Engineer: The target is 2-oxo-4-hydroxy-4-carboxy-5-ureidoimidazoline decarboxylase from Domibacillus: MKAVNEMKKVMFVQHFGSVFEHSLWVAEQAVRDRPFKSVQTLYDKMTAVVQEASRSDQLALLRNHPNLGANMKMTDASVKEQKAAGLTSLSKEEFDQFSLLNEAYTQKFSFPFIMAVRGKTKEEICVQMKQRLQNDKETEFETALAEVFKIAGFRIEDIVIQEEPSACQP

The starting design is an 83-residue minibinder: SGRLMKAIQEFVEAYRKHPKDKELVKRKAVAVLKEAGISQAAEPILETLDPQFILEVILKVLLKFVEDPEIRRYLQENIRRYN

Predicted complex (target, then binder):
Amino acid sequence: MKAVNEMKKVMFVQHFGSVFEHSLWVAEQAVRDRPFKSVQTLYDKMTAVVQEASRSDQLALLRNHPNLGANMKMTDASVKEQKAAGLTSLSKEEFDQFSLLNEAYTQKFSFPFIMAVRGKTKEEICVQMKQRLQNDKETEFETALAEVFKIAGFRIEDIVIQEEPSACQP
Amino acid sequence: SGRLMKAIQEFVEAYRKHPKDKELVKRKAVAVLKEAGISQAAEPILETLDPQFILEVILKVLLKFVEDPEIRRYLQENIRRYN
Repeated sequence: MKAVNEMKKVMFVQHFGSVFEHSLWVAEQAVRDRPFKSVQTLYDKMTAVVQEASRSDQLALLRNHPNLGANMKMTDASVKEQKAAGLTSLSKEEFDQFSLLNEAYTQKFSFPFIMAVRGKTKEEICVQMKQRLQNDKETEFETALAEVFKIAGFRIEDIVIQEEPSACQP
Repeated sequence: SGRLMKAIQEFVEAYRKHPKDKELVKRKAVAVLKEAGISQAAEPILETLDPQFILEVILKVLLKFVEDPEIRRYLQENIRRYN
């Protein structure tokens, strides 16, 4: 954590500003709570910034995310995550299902379907889309926000590993 | 393409005349999906949607697949009209 705690504020925001999709304000607030004792305390602070934000700011954060399996502009992190789950190589049948599910979901909830896809198959993701489409709006808002936090956790870990010279200890 | 436009027109007309008849609206939506070449594996999703949601979802999904300018204009007009 030494490198993260000692870097210039501008560099901190540059590195952690992408943890939440197009939401630099989270990193801009979290940097004020340095020093962080661990990856976990950095995660806890960044997620707390989002949890304490207005419902409107949380909704805007959810709406910044790309649709899963859609032909949409995405960040490099989002592309890598979806490619690992097989979402960039869908069959026509799978693509048609995801297209209809994404549209139905977005119409019902007013934000895209969000899921931490690391370690998931496209079949598991499709099952989750169908199940979560049945949730009420308040339950699904909280579920989507929790998925955003899971994604943030993976991204924070990846950034800290890159910035700490001795992260790979036996 | 003429078959697709006719199916879309019948679907919109079914909703306009019978907006609470879910089975009719769903049946016409399925016909549109077939004419558009959209997989039948997607049909079960419609079972969980109200007729107005079925209309909105189908018209907006079609804009992602259809290239014909006349059909696209008709879709956009009806999305705006029933939104």

Analyst: All structures and binding effects here are computed, not measured.

Engineer: What's A41->S in the binder likely to do to binding?

Analyst: Likely nothing, so the start remains the running best. A41, in helix 3, rests against target E93 and Q97 and makes a backbone hydrogen bond to Q97. Serine only grazes those residues, and binder V57 loses touch with target L100, apparently at little cost.

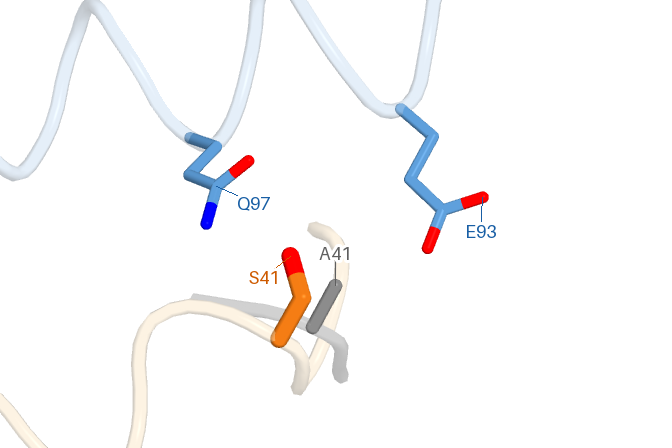
A41->S beside target E93 and Q97, with the old side chain gray, the new one orange and target residues blue. Throughout, dashed lines are the polar contacts of just the one model drawn; the text follows the consensus of the predictions, so the two can differ.

Engineer: Does A42->L leave the binder's affinity intact?

Analyst: No, predicted affinity drops sharply. A42, also in helix 3, sits against target L100, and with leucine the binder has no reliable placement. There may be room here for little more than a methyl group.

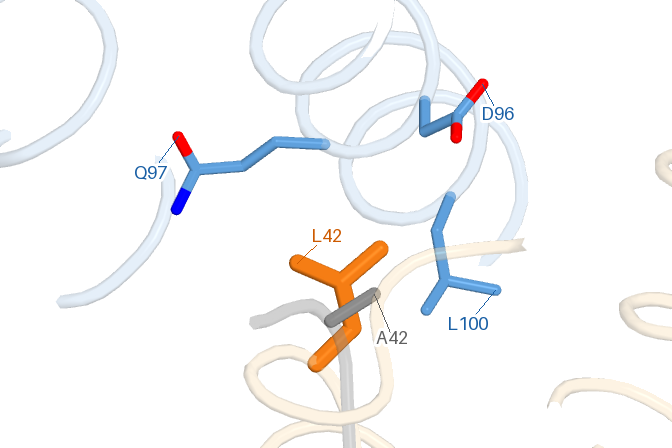
A42->L with target D96, Q97 and L100.

Engineer: Say we engineer A42->Y into the binder. Gain, loss, or no real change?

Analyst: A large predicted loss. Alanine's contact with target L100 again gives way to an uncertain binding mode. An aromatic ring needs even more space than leucine, so crowding is a plausible cause for both.

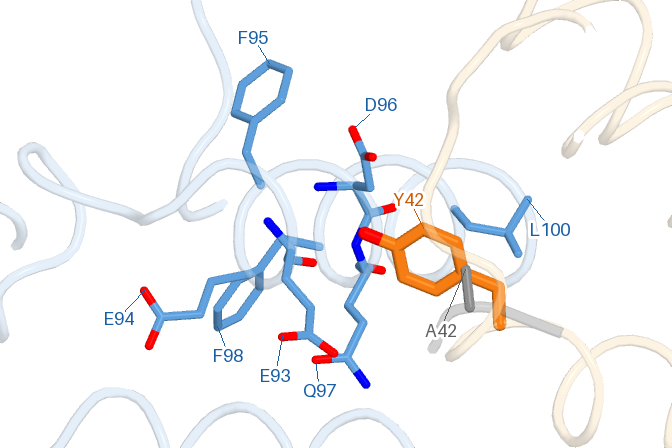
A42->Y laid onto the earlier design's pose, with target residues including D96, Q97 and L100.

Engineer: What's I45->F likely to do to binding?

Analyst: Likely diminish it. I45, a turn further along helix 3, makes hydrophobic contact with target L100 and L101. Phenylalanine is hydrophobic too, but yields no dependable complex, so I can only guess that its rigid ring fits poorly.

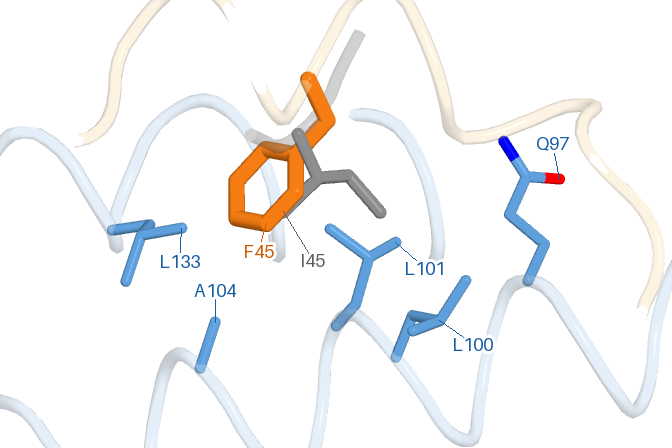
I45->F with target Q97, L100, L101, A104 and L133.

Engineer: Does affinity hold up with F65->R?

Analyst: It's actually predicted to rise, making this variant the running best. In helix 4, F65 lies against target F95 and S99. Arginine still touches F95, and it forms a salt bridge with target D96 and a hydrogen bond to S99. Those polar partners seem to outweigh the nearby positive charge of target K92 and the loss of binder V57's contacts with target L100 and Q107.

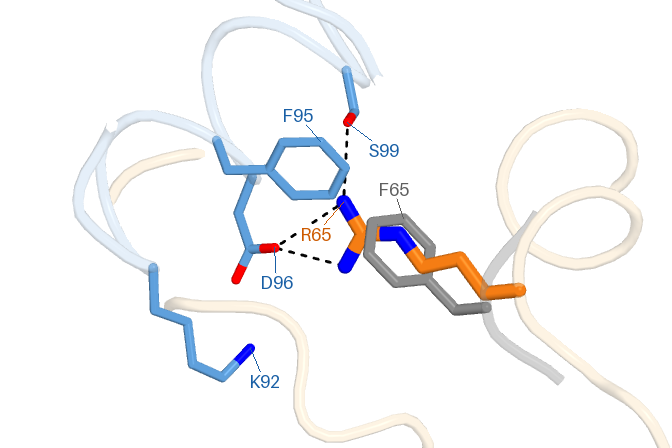
F65->R with target K92, F95, D96 and S99.

Engineer: With R65 carried forward, suppose we add I45->H. Gain, loss, or no real change?

Analyst: A predicted loss. In the running best, I45 touches target Q97 and L101. Histidine keeps both, hydrogen-bonds to Q97 and reaches target L100 and K130, while L100 trades binder V61 for L46. The added contacts don't explain the drop, though partly burying a polar ring may be costly.

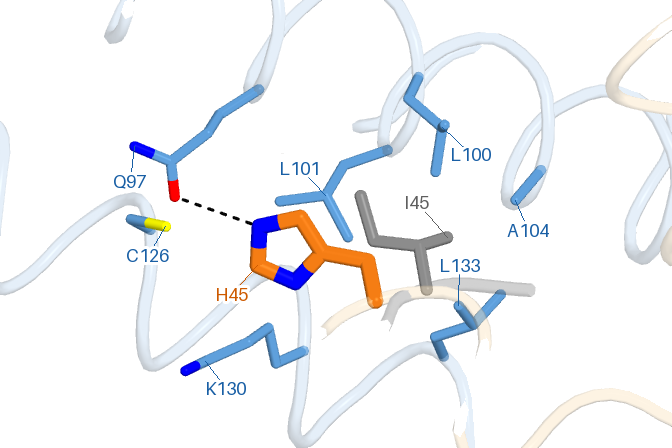
I45->H with target residues including Q97, L100, L101 and K130.

Engineer: How is I45->V/L46->T likely to affect binding?

Analyst: It likely weakens it. Valine meets target L100 and A104 instead of Q97 and L101, and threonine gives up L46's faint contact with L100. New contacts form along helix 3, but binder G37 and S39 lose their backbone hydrogen bonds to target K92 and D96. That suggests a shifted interface, which I can't pin on either substitution alone.

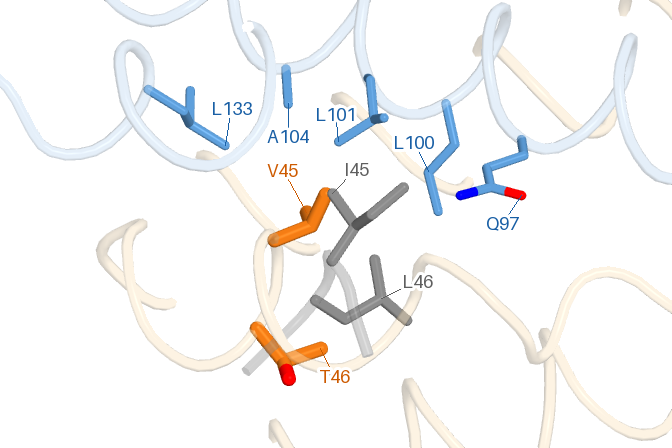
I45->V/L46->T with target Q97, L100, L101, A104 and L133.

Engineer: Does S39->A leave affinity intact?

Analyst: No, computed affinity drops. In the loop before helix 3, serine and alanine both touch target E93 and D96 and make a backbone hydrogen bond to D96, so the contacts offer no explanation. Serine's hydroxyl may simply suit these acidic surroundings better.

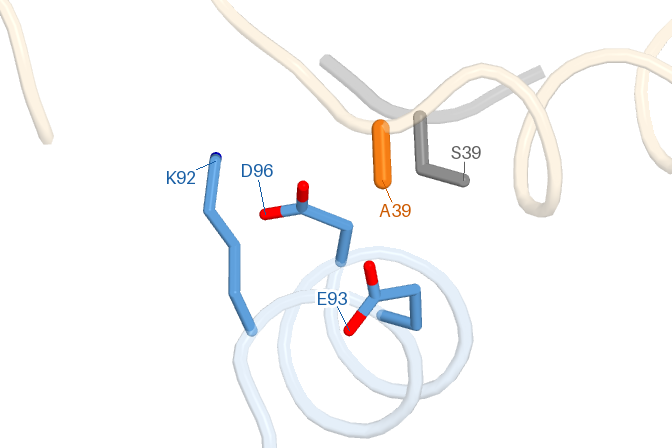
S39->A with target K92, E93 and D96.

Engineer: Say we introduce A41->R/F53->W. Gain, loss, or neither?

Analyst: No real change is predicted, so neither is kept. Position 41 switches from target Q97 to E93, while binder A42 picks up Q97. In helix 4, F53 touches target Q107, whereas tryptophan meets A104, K108 and L133 and hydrogen-bonds to the A104 backbone. The two substitutions could each be neutral, or they could cancel.

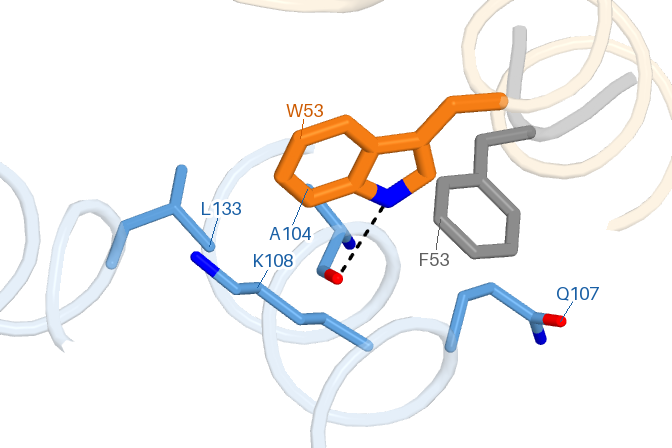
F53->W with target A104, Q107, K108 and L133.

Engineer: What's I38->V likely to do?

Analyst: Likely nothing, and I38 stays. This loop residue leans on target D96, which the shorter valine still reaches. Binder A41 gains a backbone hydrogen bond to target Q97, while R65 slips off target F95. Isoleucine's extra carbon appears to matter little.

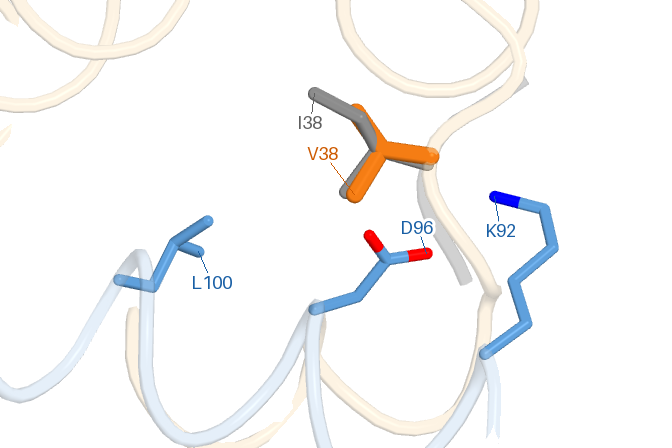
I38->V with target K92, D96 and L100.

Engineer: Is affinity preserved with A42->E?

Analyst: No, it's predicted to fall steeply. A42 nestles against target D96 and L100, and glutamate leaves no trustworthy bound arrangement. Repulsion from D96 may contribute, but uncharged leucine and tyrosine also fare very badly, so size is the likelier common cause.

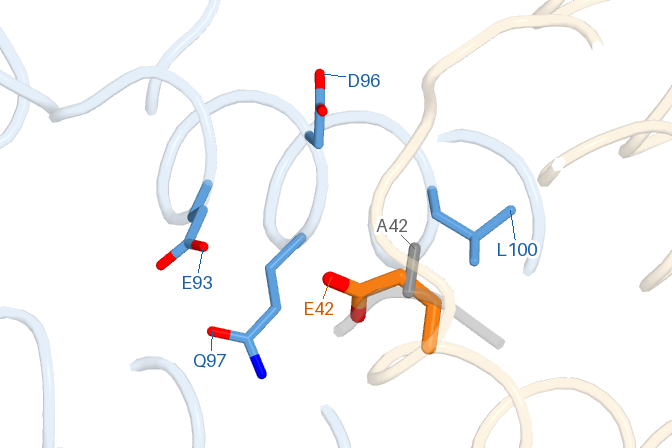
A42->E with target E93, D96, Q97 and L100.

Engineer: Suppose we make F53->M. Gain, loss, or no real change?

Analyst: A predicted gain, so M53 joins R65 in the running best. Phenylalanine touches target Q107, while methionine reaches both Q107 and K108, and binder A41 recovers its backbone hydrogen bond to target Q97. A flexible nonpolar chain may follow the carbon stems of Q107 and K108 better than a ring does.

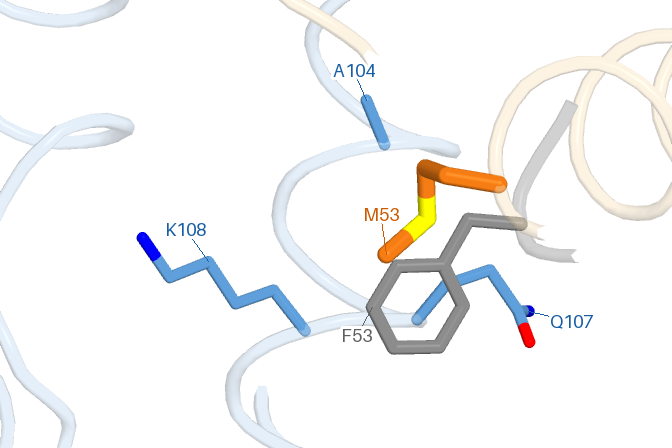
F53->M with target A104, Q107 and K108.

Engineer: On that background, what's A41->S likely to do?

Analyst: Likely nothing again, so alanine stays. This time serine preserves the contacts with target E93 and Q97, backbone hydrogen bond included, and binder S39 adds a hydrogen bond to target D96. Either small residue seems acceptable.

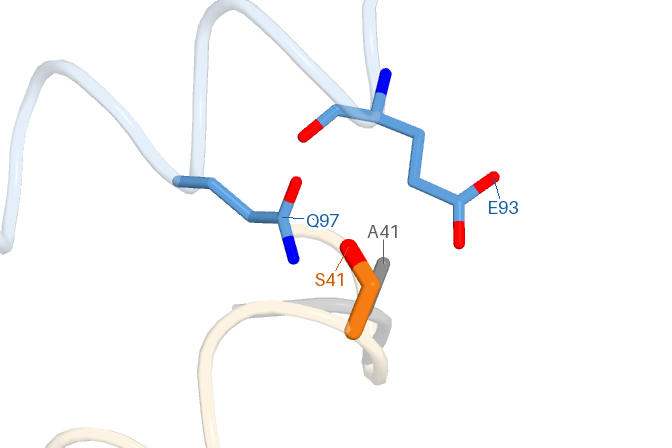
A41->S with target E93 and Q97.

Engineer: Does T48->L/E56->L leave affinity intact?

Analyst: Predicted affinity actually increases, and both enter the running best. In helix 3, T48 touches target Q134, whereas leucine settles against K130 and L133. In helix 4, E56 only brushes target Q107, while leucine lies against it, and binder N83 gains a hydrogen bond to Q107 too. Added nonpolar contact plausibly helps, but neither substitution can take the credit alone.

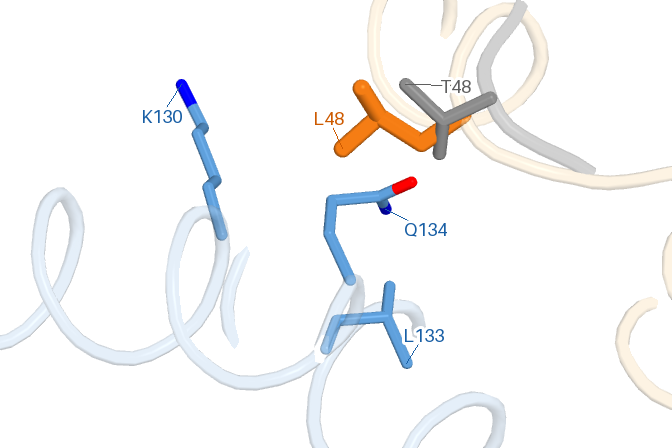
T48->L with target K130, L133 and Q134.

Engineer: Say we add K64->I. Gain, loss, or no real change?

Analyst: No real change in predicted binding, and K64 stays. This helix 4 lysine forms a salt bridge with target E103, which isoleucine hardly reaches. Salt bridges often bring little net benefit because water also satisfies the charges, and that may apply here.

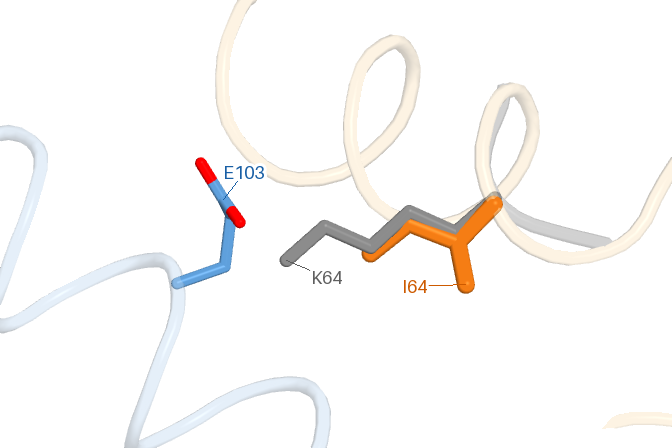
K64->I with target E103.

Engineer: What would I58->M likely do to binding?

Analyst: Likely nothing, so it isn't kept. I58, in helix 4, only skims target L100. Methionine makes no lasting target contact, and binder V57 parts from L100. Position 58 looks peripheral to the interface.

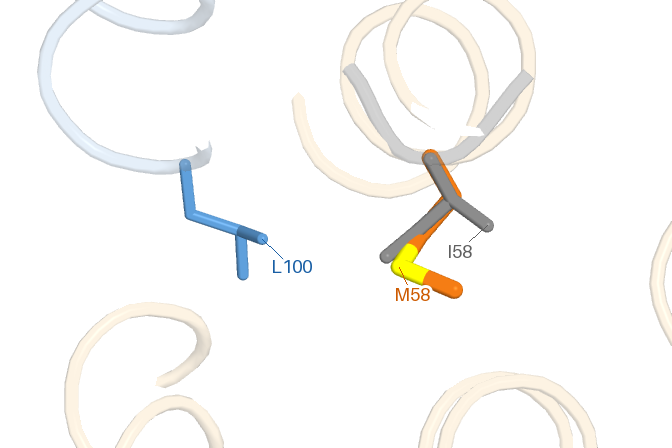
I58->M with target L100.

Engineer: Does the binder keep its affinity with V57->L?

Analyst: No, modelled affinity drops. Like valine at this helix 4 position, leucine touches target L100, E103 and A104. It also gains a backbone hydrogen bond to target Q107, as does binder M53. However, M53 loses its packing against A104 and Q107, and binder L56 comes away from Q107. The longer side chain may displace its neighbors.

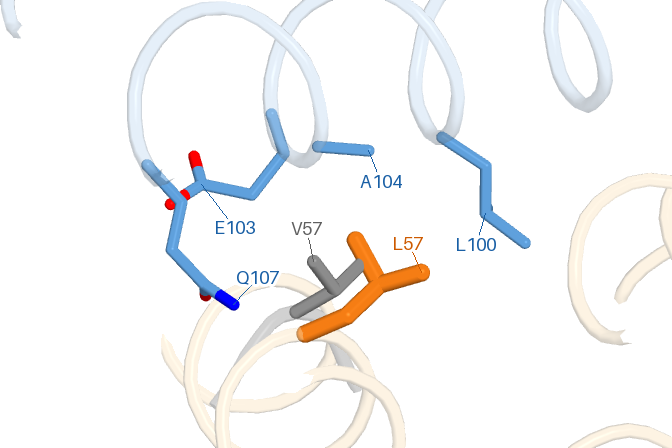
V57->L with target L100, E103, A104 and Q107.

Engineer: Which design is best overall?

Analyst: The one carrying T48->L/F53->M/E56->L/F65->R. It ranks far above the start in the predictions, with a confidently modelled interface: SGRLMKAIQEFVEAYRKHPKDKELVKRKAVAVLKEAGISQAAEPILELLDPQMILLVILKVLLKRVEDPEIRRYLQENIRRYN

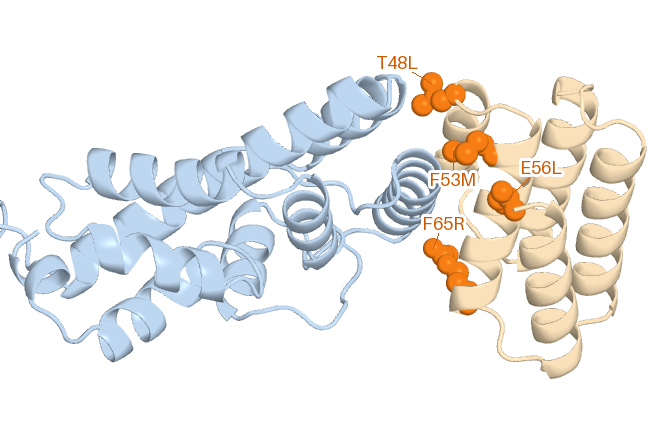
The whole final complex, with the target pale blue, the binder pale orange and side chains that differ from the start as orange spheres.

Engineer: So what does this target want from a binder?

Analyst: The predictions favor a close nonpolar fit over the target's helical patch at L100, L101 and A104, supplied by binder A42, I45, L49, V57 and V61. Shape seems to matter, with tiny alanine preferred at 42, branched isoleucine at 45 and compact valine at 57.

At one edge, they favor flexible methionine at 53 against target Q107 and K108, plus leucines at 48 and 56, judged only as a pair, against target K130, L133 and Q107. Binder K60 and N83 add hydrogen bonds to Q107. At the other edge, they favor polar interactions: backbone hydrogen bonds from binder G37, S39 and A41 to target K92, D96 and Q97, serine over alanine at 39, and arginine at 65 to pair with target D96 and S99.

Binder positions 38, 41, 58 and 64 appear to tolerate the substitutions considered. The predictions argue against rings at 45, the I45->V/L46->T pair, leucine at 57 and, above all, a bulky side chain at 42.